A lone tryptophan, set in a loop, is the most distinctive residue of this site on a molluscan fibrinogen C-terminal domain-containing protein. Tyrosines, phenylalanines and several acidic residues share the surface with it.

The target sequence: MLTSQGHYMLRIDMEDFENNQKYALYDNFSVGSESSDYILSVSGYSGDAGDSMAYHNGQKFSTKDKKNDKWDGECAVEFKGAWWYNACHYSNLNGLYLKGNHDSFADGVIWETWKGYFYSLKETTMIHDDPESLDR

The starting design, a 69-residue minibinder with two helices: NLLRRRIAALERIERRLMDVEVGLNRAAKRVPRDSGGVRRTLEEMRDFAAETMRRIRSEVRRLEALAAQ

This is the structural model for those sequences.
């Protein structure tokens, strides 16, 4: 459960199907309580994958069964994921595992600033920890 | 202030472009793949809207950085 009130760092490691690896690091990361619909707080980007999370800062978590996004449609239904959708997203790490290039629009495991909306990543790992642990 | 108003205006356009992208994507799926290029044209228009959205997001990030100074 990521609803701790503590001040965490978030690291996202990503890999494509050509063995290229990139990451995003956020100095500040927290997820709100269930009563807040798990509001995302994220800031302090660094890394080489580009920042595809800042657009989602302050958004509630949406699933196909719970609409909390800022779009008139339903982002989770349209893009086949569960995420802190805005209207809708620049990242979709719980999207469809479409294995690399795909013709469908933005519904894969995408990180838009690195591989665009039409490439589903091979592997993603989200790691949250206190700042001392991540700095090592 | 002026920066805040510019950011809000760009974000409204960004949301409208998402509507366009989804609409064009849905329209393209209703057209047969052997339609003489109609499906491809719709997909190219969708991709152009998505590119425009990315450029708008980049400008919003620039303006937010200025507003934070």
């Amino acid at each position: 459960m990521l609803t701790s009130q503590g001040h965490y760092m978030l690291r996202i490691d990503m890999e494509d199907f050509e063995n290229n690896q990139k990451y995003a690091l956020y100095d500040n990361f927290s997820v709100g309580s269930e009563s807040s619909d798990y509001i995302l707080s994220v800031s302090g980007y660094s890394g080489d994958a580009g920042d595809s999370m800042a657009y989602h800062n302050g958004q509630k978590f949406s699933t196909k069964d719970k609409k909390n996004d800022k779009w008139d449609g339903e982002c989770a239904v349209e893009f086949k994921g569960a995420w802190w959708y805005n209207a809708c997203h620049y990242s979709n790490l719980n999207g469809l595992y479409l294995k690399g290039n795909h013709d469908s629009f933005a519904d894969g495991v995408i990180w838009e600033t690195w591989k665009g909306y039409f490439y589903s990543l091979k592997e993603t790992t989200m790691i949250h920890d206190d700042p001392e642990s991540l700095d090592r | 202030n002026l920066l805040r108003r510019r950011i809000a205006a760009l974000e409204r356009i960004e949301r409208r472009l998402m509507d366009v992208e989804v609409g064009l994507n849905r329209a393209a799926k209703r057209v047969p793949r052997d339609s003489g290029g109609v499906r491809r044209t719709l997909e190219e228009m969708r991709d152009f809207a998505a590119e425009t959205m990315r450029r708008i997001r980049s400008e919003v990030r620039r303006l937010e950085a200025l507003a934070a100074q």

All structures and binding changes described here came from a computational model, and none was observed experimentally. Each candidate was made from the working design, the best one up to that point, and compared with it. Substitutions always refer to the binder.

## Candidate 1: E14N+M18A

With E14N+M18A, both in helix 1, predicted binding was reduced. The pair removed a negative charge and cut a long hydrophobic side chain down to a methyl group. Neither the starting design nor this candidate could be placed reliably on the target, so the loss could not be traced to any contact.

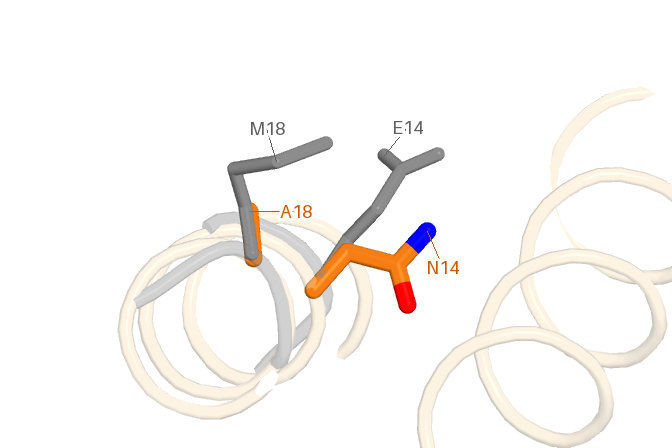
Binder substitutions E14N and M18A, with the old binder laid onto the new pose, old side chains gray and new ones orange; target residues, blue in the close-ups, are too distant to appear here. Dashes in these pictures mark polar contacts in a single prediction; the description keeps to bonds found in a majority of the models.

## Candidate 2: R5A+E51L+M53A+R54D

The candidate carrying R5A+E51L+M53A+R54D was predicted to bind worse. It gave up an arginine in helix 1, while helix 2 lost a glutamate and a methionine and had the charge at position 54 reversed. Its placement was uncertain too, and no single substitution could be blamed.

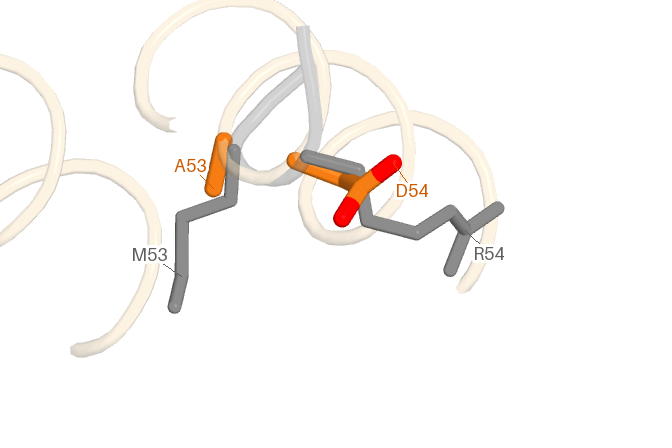
M53A and R54D, with the old binder laid onto the new pose and no target residue near enough to draw.

## Candidate 3: R46K

R46K, in helix 2, gave a predicted loss. Lysine keeps the positive charge of arginine but lacks its flat guanidinium group. Without a dependable model of the complex, there was no telling whether that difference mattered at the interface.

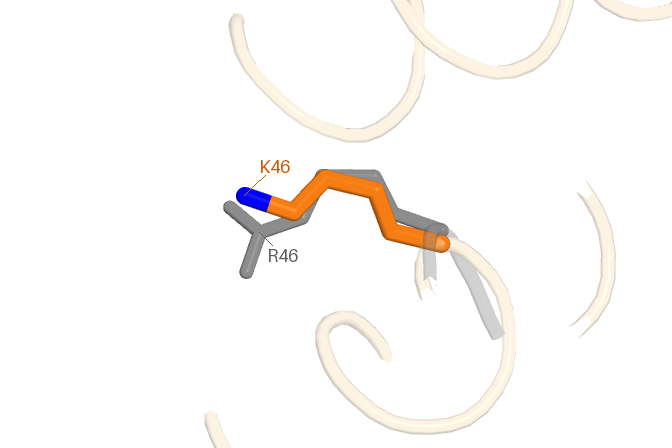
R46K, with the old binder laid onto the new pose and no target residue within drawing range.

## Candidate 4: M18L+L63R

Predicted affinity fell with M18L+L63R. A flexible methionine in helix 1 became a branched leucine, and a leucine in helix 2 became charged. The binding mode was again unresolved, leaving no contacts to explain the result.

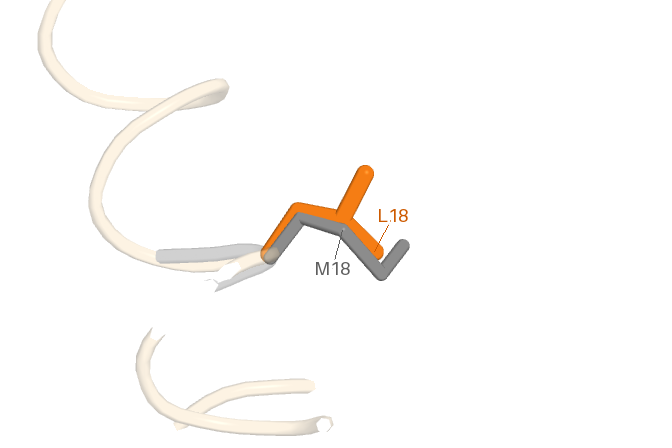
M18L, with the old binder laid onto the new pose and no target residue close enough to show.

## Candidate 5: E21D

After E21D, in helix 1, predicted binding was reduced. Aspartate carries the same charge as glutamate on a shorter side chain and is generally less favorable in a helix, but the complex was too uncertain to support an explanation. The starting sequence remained the working design.

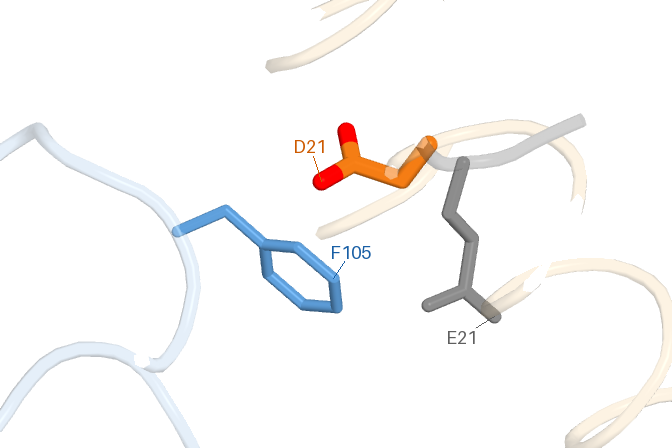
E21D, shown with target F105.

## Candidate 6: R61E

R61E, toward the end of helix 2, improved predicted binding. The binder now had a credible placement on the target, with the new glutamate near target D51. Two negative charges side by side would ordinarily repel, so this contact did not account for the gain. The substitution was carried forward.

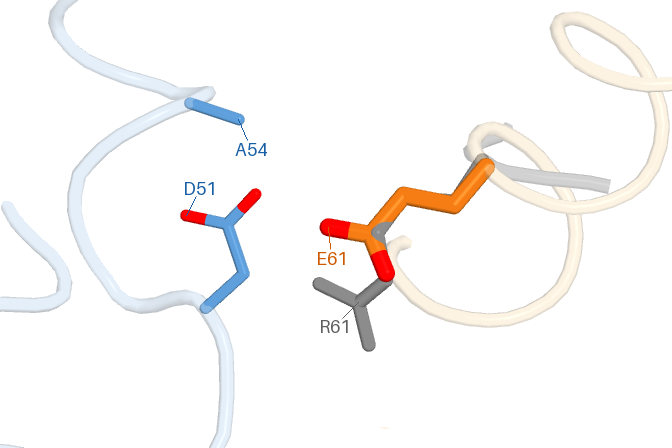
R61E, shown with target D51 and A54.

## Candidate 7: R46P+A50R

R46P+A50R, both in helix 2, brought a large predicted loss. In the working design, R46 lay against target F105 and F118, and A50 against target Y117. The candidate no longer had a reliable placement.

Proline lacks the backbone NH that a helix needs for hydrogen bonding, and arginine requires far more room than alanine. A distorted helix or crowding at Y117 could each have been responsible, but the two were not tested separately.

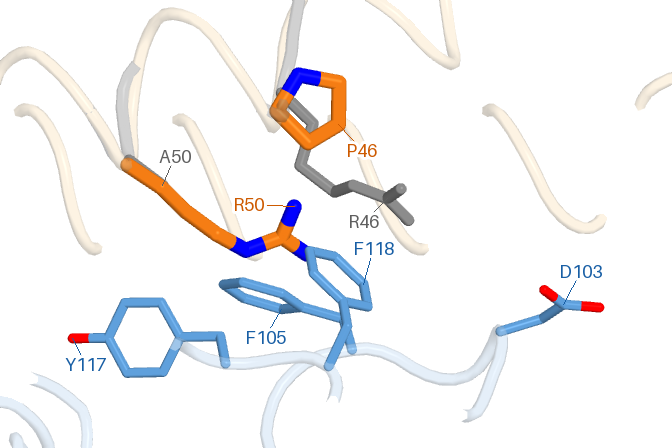
R46P and A50R, with the variant laid onto the earlier design's pose beside target D103, F105, Y117 and F118.

## Candidate 8: E21M

Predicted affinity rose sharply with E21M. Binder position 21 rested against target F105 both before and after, but a flexible, nonpolar side chain now took the place of a carboxylate. Methionine probably suited the aromatic ring better because it can be buried without the cost of stripping water from a charge. The earlier E21D had retained that charge.

Contacts also formed elsewhere: binder M18 met target C88, M53 met target Y117, and R54 hydrogen-bonded to the backbone of target E112. This candidate became the working design.

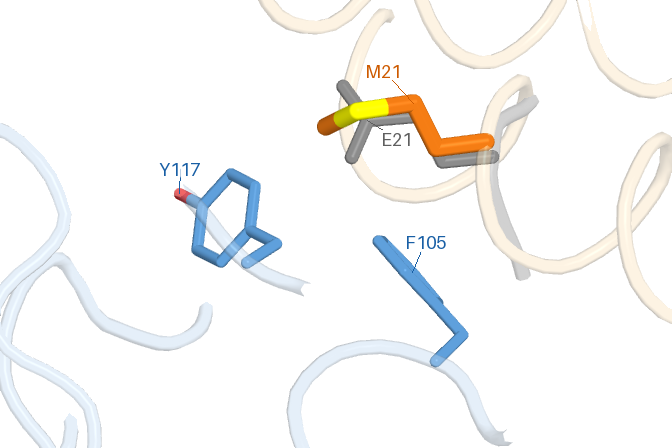
E21M, shown with target F105 and Y117.

## Candidate 9: R57H

With R57H, in helix 2, the binder was predicted to bind much worse. Arginine had lain against both Y55 and Y90 of the target. Histidine kept the contact with Y90 and formed a hydrogen bond to the backbone of target D51, but no longer touched Y55.

The length and positive charge of arginine suit aromatic rings, and a shorter, mostly neutral side chain apparently could not replace them, even with a new hydrogen bond. R57 stayed.

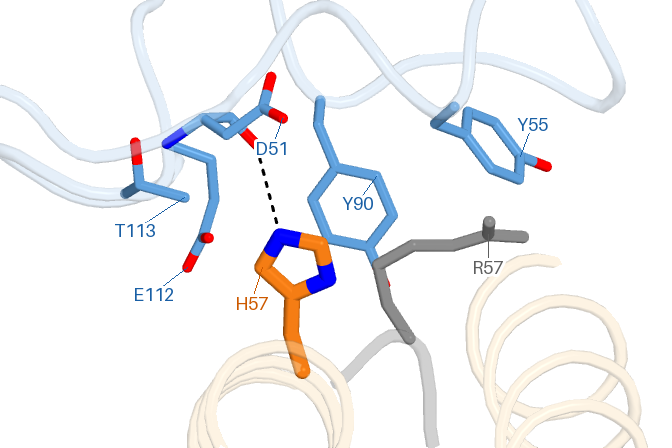
R57H, shown with target D51, Y55, Y90, E112 and T113.

## Candidate 10: M18W+D19S+M21A+R62V

Predicted binding was reduced by M18W+D19S+M21A+R62V. Binder M18 had contacted target F79, A87 and C88. Tryptophan kept these, extended to H89, F105 and Y117, and hydrogen-bonded to the backbone of A87. Binder S19 preserved the hydrogen bond that D19 had made to target W71, A21 still touched F105, and position 62 had no lasting contact in either form.

In helix 2, D47 gained a contact with target F118, while M53 lost its packing against Y90 and R54 its bond to the E112 backbone. The tryptophan may have displaced that helix, or alanine may have covered F105 too thinly. Whatever the cause, the wider reach at position 18 did not yield a better candidate.

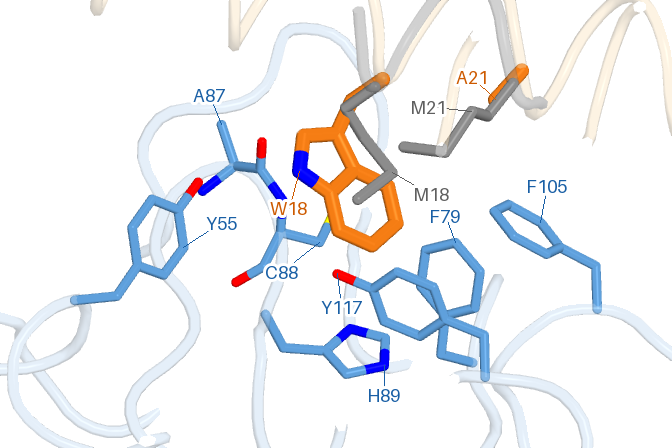
M18W and M21A, shown with target Y55, F79, A87, C88, H89, F105 and Y117.

## Candidate 11: R54Y

For R54Y, predicted affinity fell steeply. In helix 2, R54 had packed against target E112 and T113, and had engaged E112 through both a salt bridge and a hydrogen bond to its backbone. Tyrosine only grazed those residues and target Y90. The loss probably arose because the bulky ring gave up the polar interactions without settling closely against the surface.

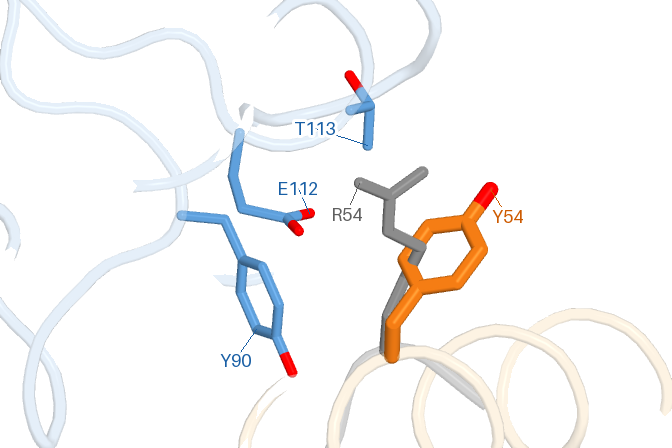
R54Y, shown with target Y90, E112 and T113.

## Candidate 12: R16I+D19S+M53A+S58R

R16I+D19S+M53A+S58R produced a predicted gain. Binder positions 16 and 58 made no persistent target contact before or after. S19 gave up the hydrogen bond from D19 to target W71 and merely brushed A87. A53 lost the methionine's packing against target Y90 and Y117 but kept the backbone hydrogen bond to Y90.

The binder also moved. Its M18 left target F79 and met Y55 and Y90, and M21 reached Y117, while E14 lost its packing against Y55 and R15 against A87. A smaller residue at 53 may have let helix 1 settle against the tyrosines, although no substitution was isolated, and M53A and D19S had each appeared in a candidate predicted to bind worse. All four entered the working design.

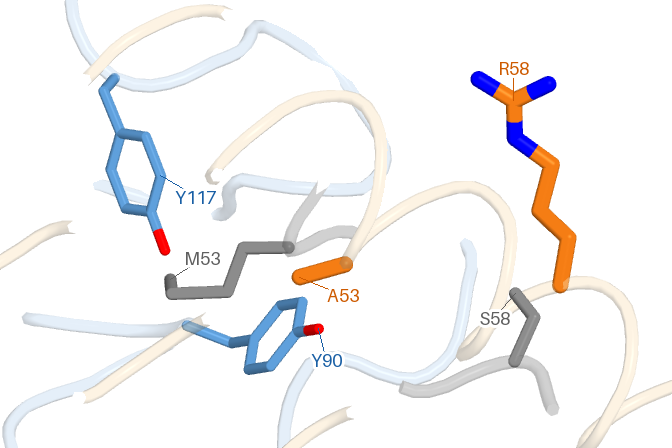
M53A and S58R, shown with target Y90 and Y117.

## Candidate 13: N25L

N25L, in helix 1, reduced predicted binding greatly. Asparagine had hydrogen-bonded to target E78 while resting against F105. Leucine, of similar size, touched E78, F79 and F105 but could not form the bond. Binder K29 also moved away from the like charge of target K80, which evidently did not compensate.

The likely cost was covering a carboxylate with a group unable to hydrogen-bond to it. The nonpolar chemistry favored one helical turn away, at position 21, did not transfer here.

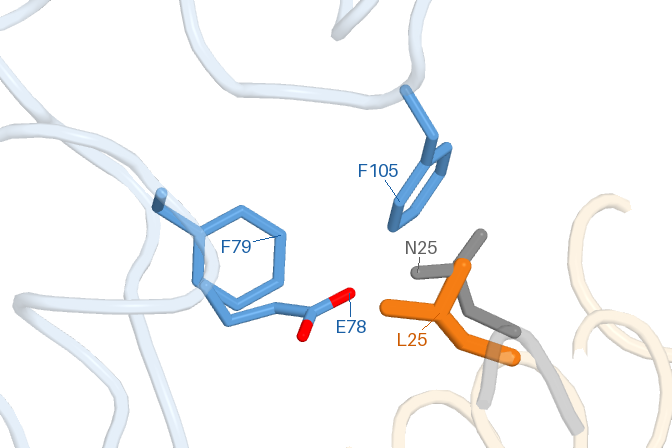
N25L, shown with target E78, F79 and F105.

## Candidate 14: D47N+R54H

The candidate with D47N+R54H, both in helix 2, was predicted to bind better. Position 47 made only glancing contact with target F105 and F118, whether aspartate or asparagine. At 54, histidine exchanged the arginine's salt bridge to target E112 for a hydrogen bond, kept the packing against E112 and added T113.

Taken with R54Y, this suggested that position 54 needed a close fit and a polar bond to E112, though not necessarily a full charge. Removing the charge at 47 may also have contributed, and both substitutions were kept.

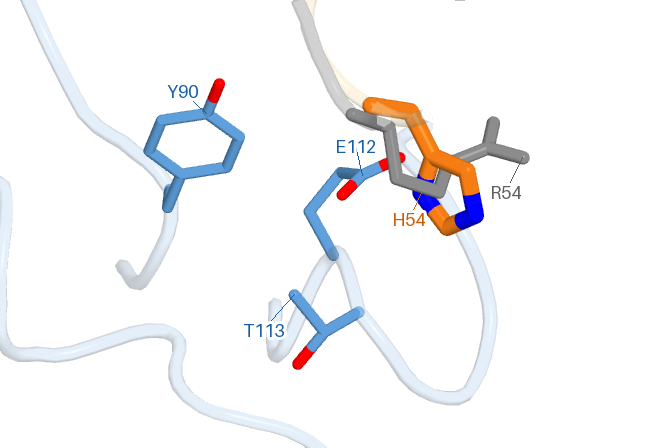
R54H, shown with target Y90, E112 and T113.

## Candidate 15: A53K

A large predicted loss followed A53K. The backbone of binder A53 had been hydrogen-bonded to target Y90, whereas lysine bonded to target Y55 and the backbone of A87. The binder shifted, bringing R15 against target K70 and A87, and M18 against W71. Meanwhile M18 left Y55, and E14 lost both its hydrogen bond and its packing with Y90.

The long, charged side chain seems to have found partners of its own at the expense of the arrangement around Y90. It was not retained.

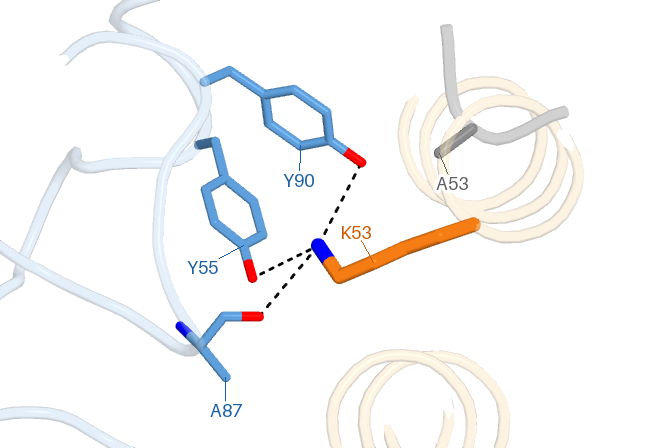
A53K, shown with target Y55, A87 and Y90.

## Candidate 16: A53D

With A53D, predicted affinity dropped a long way. In place of the alanine's backbone bond, aspartate hydrogen-bonded to target Y90 and packed against it. Helix 1, however, lost the contacts of M18 with target Y55, V22 with C88 and R26 with W71.

Methionine had been accommodated at 53, so size alone was an unlikely explanation. Since both lysine and aspartate gave large predicted losses, a charge of either sign probably sat poorly among these tyrosines. A53 stayed.

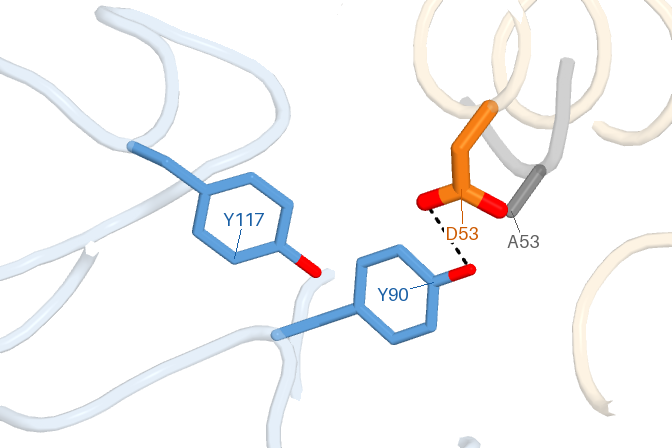
A53D, shown with target Y90 and Y117.

## What the predictions favor

The best design overall was candidate 14, which carried R16I+D19S+E21M+D47N+M53A+R54H+S58R+R61E. It was predicted to bind far better than the starting design, and its interface was modelled with confidence.

Its sequence: NLLRRRIAALERIERILMSVMVGLNRAAKRVPRDSGGVRRTLEEMRNFAAETAHRIRREVERLEALAAQ

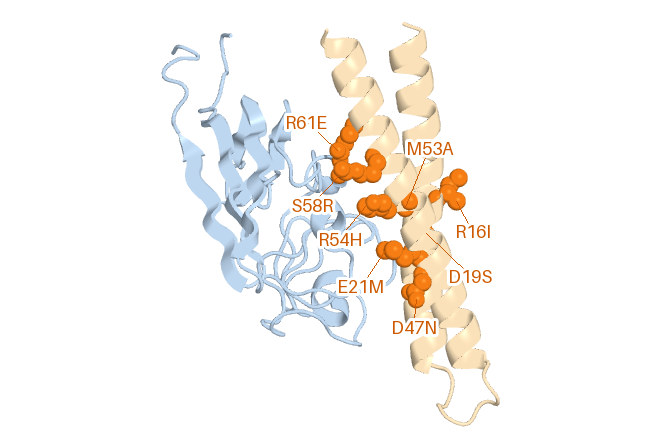
The final complex, with the target pale blue, the binder pale orange and the side chains that differ from the start as orange spheres.

On helix 1, the predictions favored nonpolar side chains over the target's aromatic rings, most clearly M21 against F105 and Y117. Binder M18 against Y55 and Y90, and V22 against W71, F79 and C88, extended this patch. Around it, position 25 called for a hydrogen-bonding partner for target E78. Binder K29 formed a salt bridge to that same glutamate, E14 bonded to Y90 and R26 lay against W71, though none of these three was varied alone.

On helix 2, the predictions favored a small, uncharged residue at 53 with its backbone bonded to target Y90, arginine at 57 against the same ring, and histidine or arginine at 54 to engage E112. Binder R46 and A50 covered F105 and Y117. Glutamate was preferred to arginine at 61, where it finally touched target G50 and D51 and bonded to the D51 backbone, despite the nearby like charges of D51 and binder E64.

The choices to avoid, by these predictions, were an acid at 21, leucine at 25, a charge at 53, tyrosine at 54, histidine at 57, and proline at 46 combined with arginine at 50. New contacts were a poor guide when they came at the cost of a polar partner for E78 or E112, or of the packing across the target's aromatic surface.